The target is the copper chaperone CopZ: MAEATLQVEGMTCNHCKMSVEKALRGLEGITAVAVDLAAKTAHVTYDPAKVNLEAMKKAVAEAGYEVK

The starting antibody Fv, with heavy (HC) and light (LC) chains each numbered sequentially, is: VH: QVQLPESGPRLVKPSETLSLTCSVSGESVTNDRYLWTWIRQHPGKGLEWIGNILYGENPDYSPSLKTRLTISIDTSKNQFYLRLNSATAADTAVYYCARESPTPGDDPPFGIIIDVWGQGTTVTVSS VL: DIVMTQSPLSLPVTPGEPASISCRSSQSRVRGNRKIPVDWYLQKPGQSPQLLIYLTSNRFSGVPDRFSGSGSGTYFTLKISRVEAEDVGVYYCMQNIQFPPTFGQGTKVEIK

A model of the two together, with the target as the first chain:
């Protein structure tokens, strides 16, 4: 299992946090997601054989936010 | 299943604090997958979202009420609360506690709905 | 704030006939240039609101298939293909994607 911390622009409220967490949790290979709203980060635990950072960026973008 | 009964005084005097309790059963208020939410309905008018709280985060408040509003959680009682300071007649409403939840399914990968509502409690602000 | 405007505000219906309620949002896009999805709630007389349709067109669990939702851009519609007496109440559209969440003013559906 690998871990990554994504910088996520545009998260300003609890709805934003929930939307990003849902988007990332929906990807096959993600085992844990923890968004820190104050830090503007998403910490992700994942199987690198099943999912990569590009897929994570795409899912976050589809939810309306941007990974830097 | 999940139930959200509201409780608190039904009559509040102007300038006093409106205080309500939502007692959550069938789910923990510490479950950070859900937003614990207050919504009100004014006489002869529609629904107004007031605010919510996510366990471990600061609450979010409607901009129109933010300066008077406090929402909090008590994990030992499995409850969340509404306090609205400096009540006026305009705060007379039916108050609902509610649960906001991510939409079912992964496609699309977004969306938040209100999937559980309390029964509502009427609060009147009057002399 | 995104304003949600419903039409009509009062809708007398005859059981067995179709009914349609519209909702218009004051803007078509939100953060990330995303379209606004619309949810629909029904508040039956003396009851709390209940979810019918989420994300414009998805029926919530347990909702009869006579209810359907559609729309895009700023214009959204809830349809009841064959109204039943139990469908009376106030229908609200809602957006819950851009803070603060906002409701339409409601459409009262009643038997004429």
């Amino acid at each position: 299992m690998a871990e990554a911390t994504l910088q996520v622009e545009g998260m300003t409220c609890n709805h934003c946090k929930m939307s990003v967490e849902k988007a990332l949790r929906g990807l096959e290979g993600i085992t844990a997601v923890a968004v820190d709203l104050a830090a503007k980060t998403a910490h992700v635990t994942y199987d690198p054989a099943k999912v990569n950072l590009e897929a994570m960026k795409k899912a976050v973008a589809e939810a309306g936010y941007e990974v830097k | 299943q999940v139930q959200l009964p509201e409780s608190g005084p039904r009559l509040v005097k102007p300038s006093e604090t409106l205080s309500l309790t939502c007692s959550v059963s069938g789910e923990s208020v510490t479950n950070d997958r859900y937003l614990w939410t207050w919504i009100r309905q004014h006489p002869g008018k529609g629904l107004e979202w007031i605010g919510n709280i996510l366990y471990g985060e600061n609450p979010d408040y409607s901009p129109s009420l933010k300066t008077r509003l406090t929402i909090s959680i008590d994990t030992s009682k499995n409850q969340f609360y509404l306090r609205l300071n400096s009540a006026t007649a305009a705060d007379t409403a039916v108050y609902y506690c509610a649960r906001e939840s991510p939409t079912p399914g992964d496609d699309p990968p977004f969306g938040i709905i209100i999937d559980v509502w309390g029964q509502g409690t009427t609060v009147t602000v009057s002399s | 704030d995104i304003v949600m405007t419903q039409s009509p505000l009062s809708l007398p219906v005859t059981p067995g006939e179709p009914a349609s309620i519209s909702c218009r949002s004051s803007q078509s896009r939100v953060r990330g240039n995303r379209k606004i999805p619309v949810d629909w709630y029904l508040q039956k007389p003396g009851q709390s609101p209940q979810l019918l349709i989420y994300l414009t067109s998805n029926r919530f669990s347990g909702v009869p298939d006579r209810f359907s939702g559609s729309g895009s851009g700023t214009y959204f519609t809830l349809k009841i293909s064959r109204v039943e007496a139990e469908d009376v109440g106030v229908y609200y559209c809602m957006q819950n994607i851009q803070f603060p969440p906002t409701f339409g003013q409601g459409t009262k559906v009643e038997i004429k």

All structures and binding changes here are a model's predictions, not observations.

HC Glu100 hydrogen-bonds to CopZ His15, HC Asp106 grazes CopZ Gly26, and HC Pro108 makes no lasting contact. How does predicted affinity change with the CDR-H3 mutations Glu100 to Asp, Asp106 to Pro and Pro108 to Ala?

Predicted affinity rises, and this mutant becomes the working design. HC Asp100 keeps the His15 bond, the HC Ala108 backbone bonds to CopZ Lys22, and HC Asn52 gains bonds to CopZ Asn14 and His15. The richer network may explain the gain, but no single mutation can be credited.

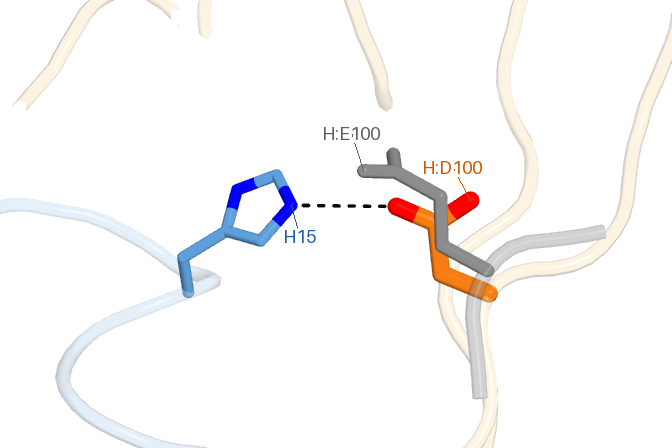
HC Glu100 to Asp beside CopZ His15, with the old side chain gray, the new one orange and the target blue. Each close-up shows one of several predicted models, with close polar atoms joined by dashes; a bond that most other predictions lack is treated as absent in the text.

HC Glu57 in CDR-H2 forms a salt bridge with CopZ Lys17 and touches Leu37. In CDR-H3, the Gly105 backbone bonds to CopZ Lys22, and Phe110 rests on CopZ Glu62 and Ala63. What is the expected effect of HC Glu57 to Gly, Gly105 to Arg and Phe110 to Met?

They are expected to diminish binding and are dropped. HC Gly57 loses contact, HC Arg105 only brushes Lys22, and HC Met110 keeps just Ala63. The missing salt bridge and backbone bond plausibly contribute.

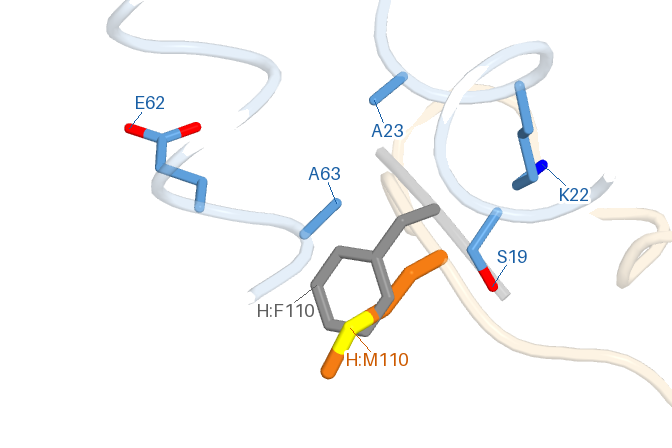
HC Phe110 to Met near CopZ Lys22, Glu62 and Ala63.

HC Ala108 bonds through its backbone to CopZ Lys22. Could Ala108 to Gly give a tighter hold?

No, the predicted hold is looser, so alanine stays. The bond disappears, although HC Phe110 gains contact with CopZ Lys22 and Ala23. Glycine may leave the loop too flexible to present its backbone.

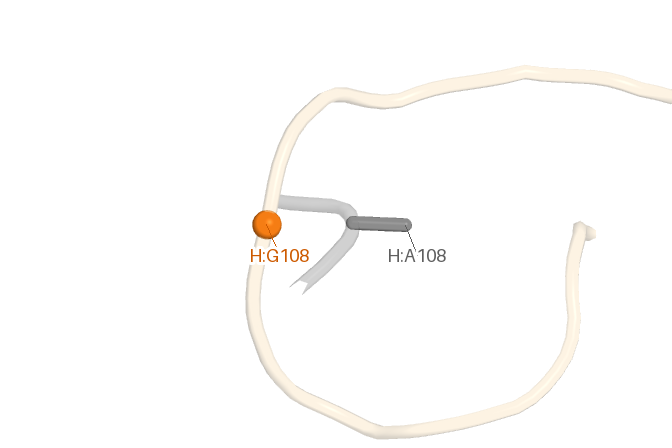
HC Ala108 to Gly, with no CopZ residue close enough to draw.

HC Asn52 in CDR-H2 hydrogen-bonds to CopZ Asn14 and His15. Does Asn52 to Leu damage the interface?

Yes, predicted binding suffers, and asparagine stays. Leucine lies against Asn14, but its hydrocarbon side chain can make neither bond, which probably explains the loss.

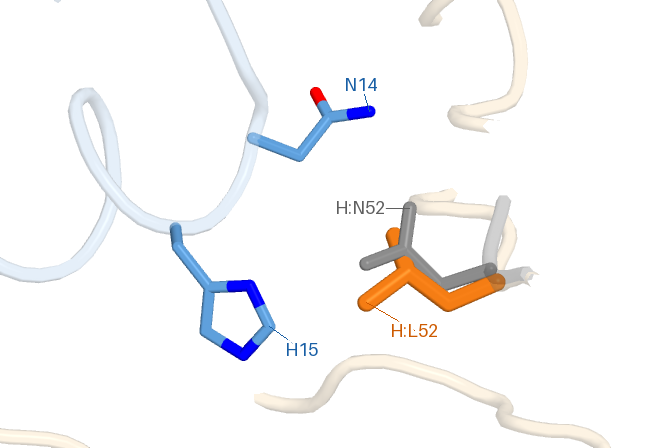
HC Asn52 to Leu beside CopZ Asn14 and His15.

HC Pro109 skims CopZ Lys22, Ala23 and Glu62, the HC Gly111 backbone bonds to CopZ Ser19, and LC Pro101 in CDR-L3 grazes CopZ His15. How does predicted affinity respond to HC Pro109 to Ser, HC Gly111 to Asn and LC Pro101 to Arg?

It falls sharply, and the working design stands. The Ser19 bond goes, LC Arg101 finds no steady partner, and HC Phe110 moves onto CopZ His15, Met18 and Ser19. HC Leu35 and Asn52 lose contacts with CopZ Asn14, suggesting a broadly disturbed fit.

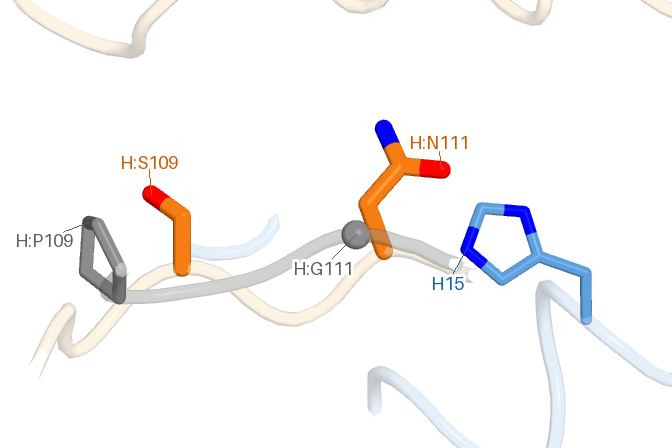
HC Pro109 to Ser and Gly111 to Asn near CopZ His15, with the old binder overlaid on the new pose.

HC Pro109 makes only glancing contacts, HC Phe110 meets CopZ Glu62 and Ala63, and HC Ile112 sits against CopZ His15 and Met18. What effect is expected from Pro109 to Gly, Phe110 to Asp and Ile112 to Ser?

Binding is expected to diminish greatly, so none is kept. The model finds no reliable pose. Making two hydrophobic contacts polar is a plausible, unisolated cause.

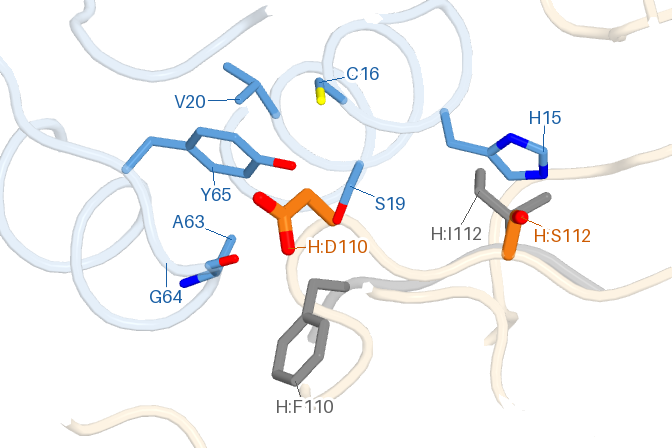
HC Phe110 to Asp and Ile112 to Ser, overlaid on the earlier pose near CopZ His15, Ser19 and Ala63.

HC Leu35 in CDR-H1 contacts CopZ Asn14, His15 and Met18, and HC Asp100 bonds to His15. LC Arg31 in CDR-L1 lies along CopZ Gly64 and Tyr65, bonding to the latter. Could HC Leu35 to Trp, HC Asp100 to Tyr and LC Arg31 to Lys tighten the hold?

No, a far looser hold is predicted, and the mutant is discarded. Its placement is uncertain, though two large rings might crowd His15.

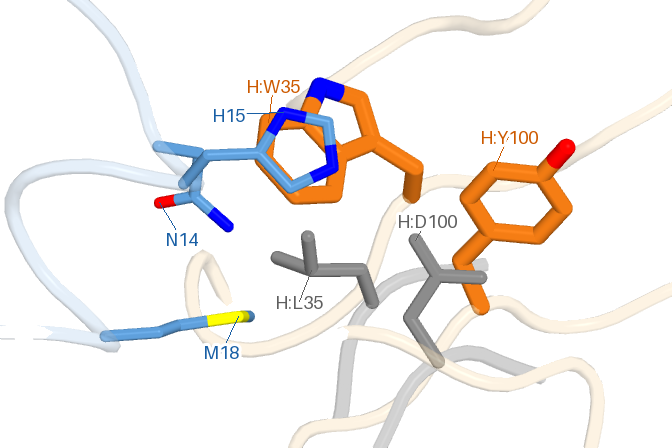
HC Leu35 to Trp and Asp100 to Tyr beside CopZ Asn14, His15 and Met18.

HC Pro109 lightly touches CopZ Lys22, Ala23 and Glu62. Does Pro109 to Leu alone harm the interface?

Yes, modelled binding suffers, so proline remains. Leucine makes no lasting contact, HC Asn52 and Asp100 lose their bonds to CopZ His15, and HC Gly105 loses its bond to Lys22. Proline's rigid ring probably shapes the loop for other residues.

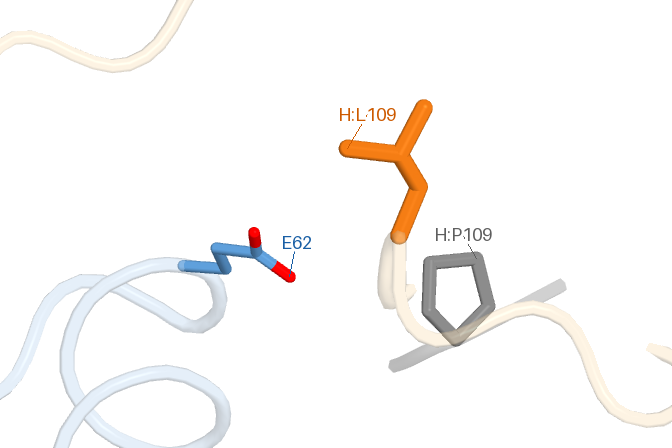
HC Pro109 to Leu near CopZ Glu62.

HC Asp100 hydrogen-bonds to CopZ His15. What happens to predicted affinity with Asp100 to Ser?

It falls, and aspartate is retained. Serine, shorter and uncharged, apparently cannot engage the histidine. CopZ Lys22 also trades a bond with HC Gly105 for one with HC Thr103.

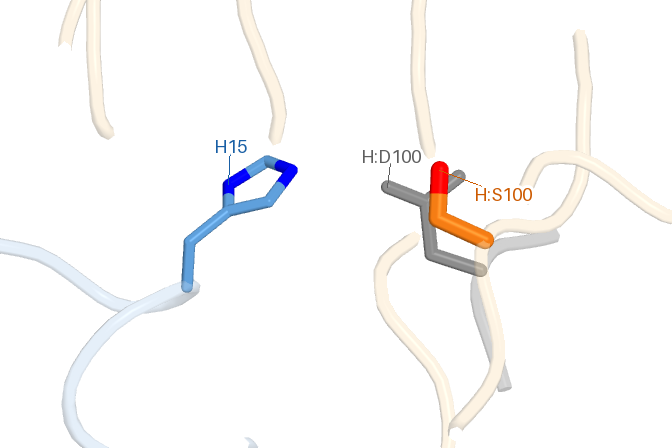
HC Asp100 to Ser near CopZ His15.

HC Leu35 rests against CopZ Asn14, His15 and Met18. What is the expected effect of Leu35 to Lys?

It is expected to diminish binding severely and is rejected. No dependable pose emerges, perhaps because a long, charged side chain is costly to bury here.

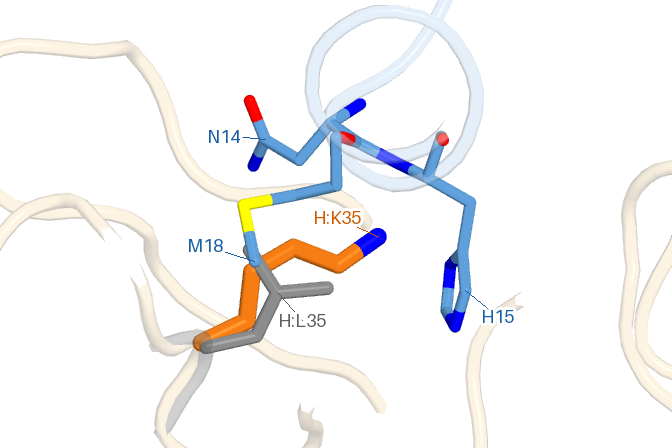
HC Leu35 to Lys, overlaid on the earlier pose beside CopZ Asn14, His15 and Met18.

Given those same leucine contacts, could HC Leu35 to Gly give a tighter hold?

Yes, a tighter hold is predicted, and Gly35 joins the working design. Glycine scarcely reaches CopZ Met18, and HC Pro102 loses its contact there, but HC Asp100 now nestles against CopZ His15 and Met18. Removing bulk seems to let the target helix settle against that aspartate.

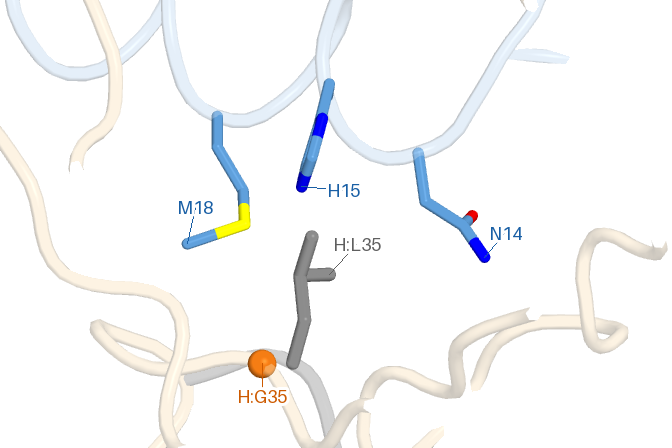
HC Leu35 to Gly beside CopZ Asn14, His15 and Met18.

HC Ile112 now contacts CopZ His15, Met18 and Ser19. Does Ile112 to Glu damage the interface?

Yes, predicted binding suffers badly, so glutamate is not adopted. The model cannot place the mutant with confidence. A carboxylate is probably ill suited to covering this helix face beside a methionine.

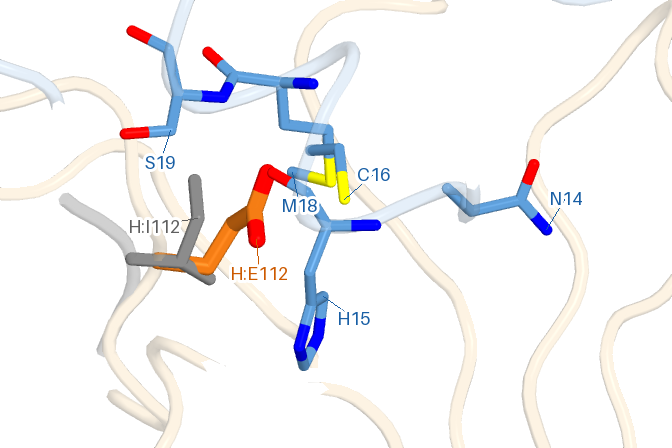
HC Ile112 to Glu, overlaid on the earlier pose near CopZ His15, Met18 and Ser19.

HC Asp60 in CDR-H2 touches CopZ Cys13 and Asn14 and bonds to the Asn14 backbone. How does Asp60 to Ile change predicted affinity?

It falls steeply, and aspartate stays. There is no trustworthy pose to inspect, but isoleucine's side chain cannot accept a hydrogen bond, so an anchor is probably lost.

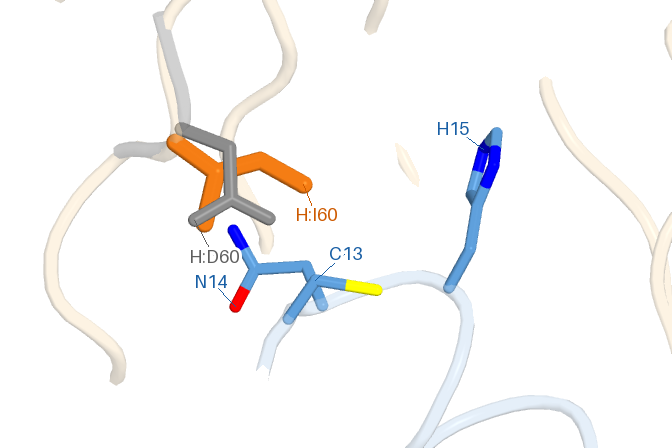
HC Asp60 to Ile, overlaid on the earlier pose beside CopZ Cys13, Asn14 and His15.

HC Gly35 just brushes CopZ Met18. What effect is expected from Gly35 to Thr?

It is expected to diminish binding, so glycine remains. Threonine bonds to CopZ His15 and contacts Met18, while HC Asp100 stops packing against both. The new contacts apparently do not repay that displacement.

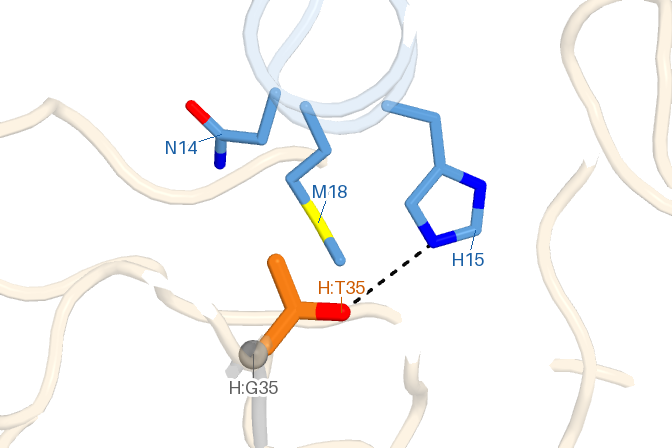
HC Gly35 to Thr beside CopZ Asn14, His15 and Met18.

HC Ile53 in CDR-H2 grazes CopZ Asn14. Could Ile53 to Leu tighten the hold?

No, the predicted hold stays similar, and the working design is unchanged. Leucine touches Asn14 just as lightly, so the swap probably alters little that CopZ meets.

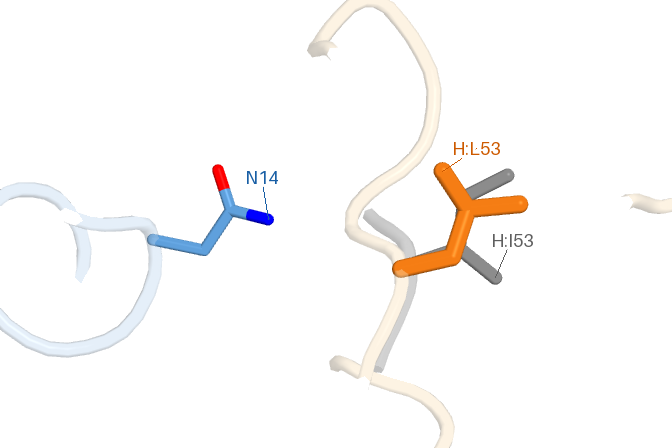
HC Ile53 to Leu near CopZ Asn14.

HC Ile112 still lies against CopZ His15, Met18 and Ser19. Does Ile112 to Val harm the interface?

No, it is predicted to benefit binding and is carried forward. Valine touches the same residues, so the contacts do not explain the gain. A slightly smaller hydrophobic group may simply fit more easily.

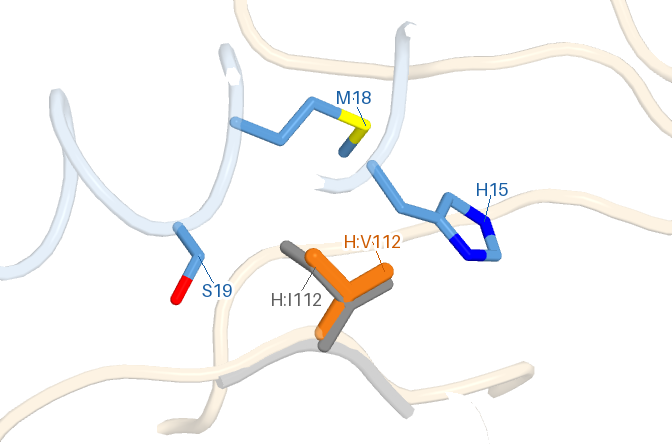
HC Ile112 to Val beside CopZ His15, Met18 and Ser19.

HC Glu57 pairs with CopZ Lys17, the HC Gly111 backbone bonds to CopZ Ser19, and HC Val112 covers CopZ His15, Met18 and Ser19. How does predicted affinity change with Glu57 to Met, Gly111 to Thr and Val112 to Tyr?

It falls greatly, and the mutant is set aside. No convincing pose is found. Removing the salt bridge and adding bulk against the helix could both contribute.

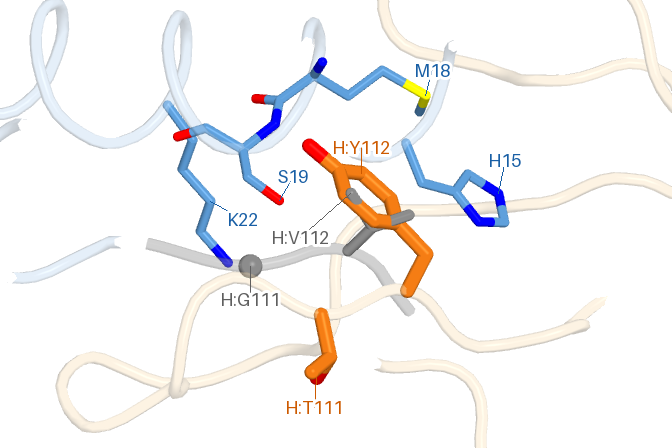
HC Val112 to Tyr and Gly111 to Thr near CopZ His15, Met18, Ser19 and Lys22.

The best design, predicted to bind far better than the start, carries HC Leu35 to Gly, Glu100 to Asp, Asp106 to Pro, Pro108 to Ala and Ile112 to Val: VH: QVQLPESGPRLVKPSETLSLTCSVSGESVTNDRYGWTWIRQHPGKGLEWIGNILYGENPDYSPSLKTRLTISIDTSKNQFYLRLNSATAADTAVYYCARDSPTPGPDAPFGVIIDVWGQGTTVTVSS VL: DIVMTQSPLSLPVTPGEPASISCRSSQSRVRGNRKIPVDWYLQKPGQSPQLLIYLTSNRFSGVPDRFSGSGSGTYFTLKISRVEAEDVGVYYCMQNIQFPPTFGQGTKVEIK

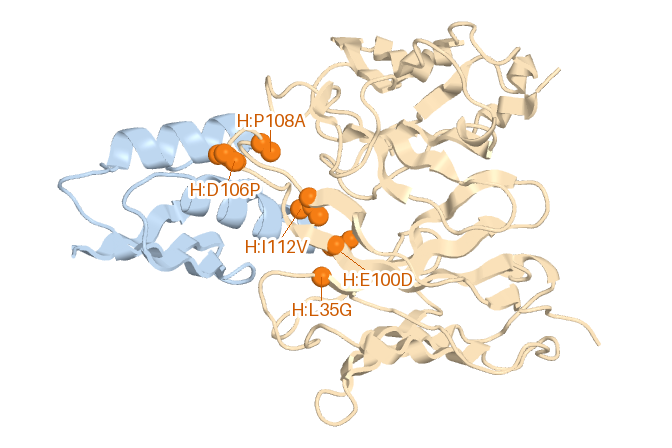
The final complex, with CopZ pale blue, the binder pale orange and side chains that differ from the start as orange spheres.

The predictions favor a close fit to the CopZ helix from Asn14 to Lys22. Its polar groups want polar partners: HC Asn52 and Asp60 for CopZ Asn14, HC Asn52 and Asp100 for CopZ His15, and probably HC Glu57 for CopZ Lys17. Near CopZ Met18, the preferred residues are glycine at HC 35 and a compact, hydrophobic valine at HC 112.

HC Ala108 and Pro109 appear to shape CDR-H3, whose backbone bonds to CopZ Ser19 and Lys22. HC Phe110 and LC Arg31 and Arg34 cover CopZ Glu62 to Tyr65, though none is tested alone.

The predictions disfavor lysine at HC 35, glutamate at HC 112, hydrophobic replacements at HC 52 or 60, and serine at HC 100. Large rings near CopZ His15 also look unfavorable, although they appear only in combined mutants.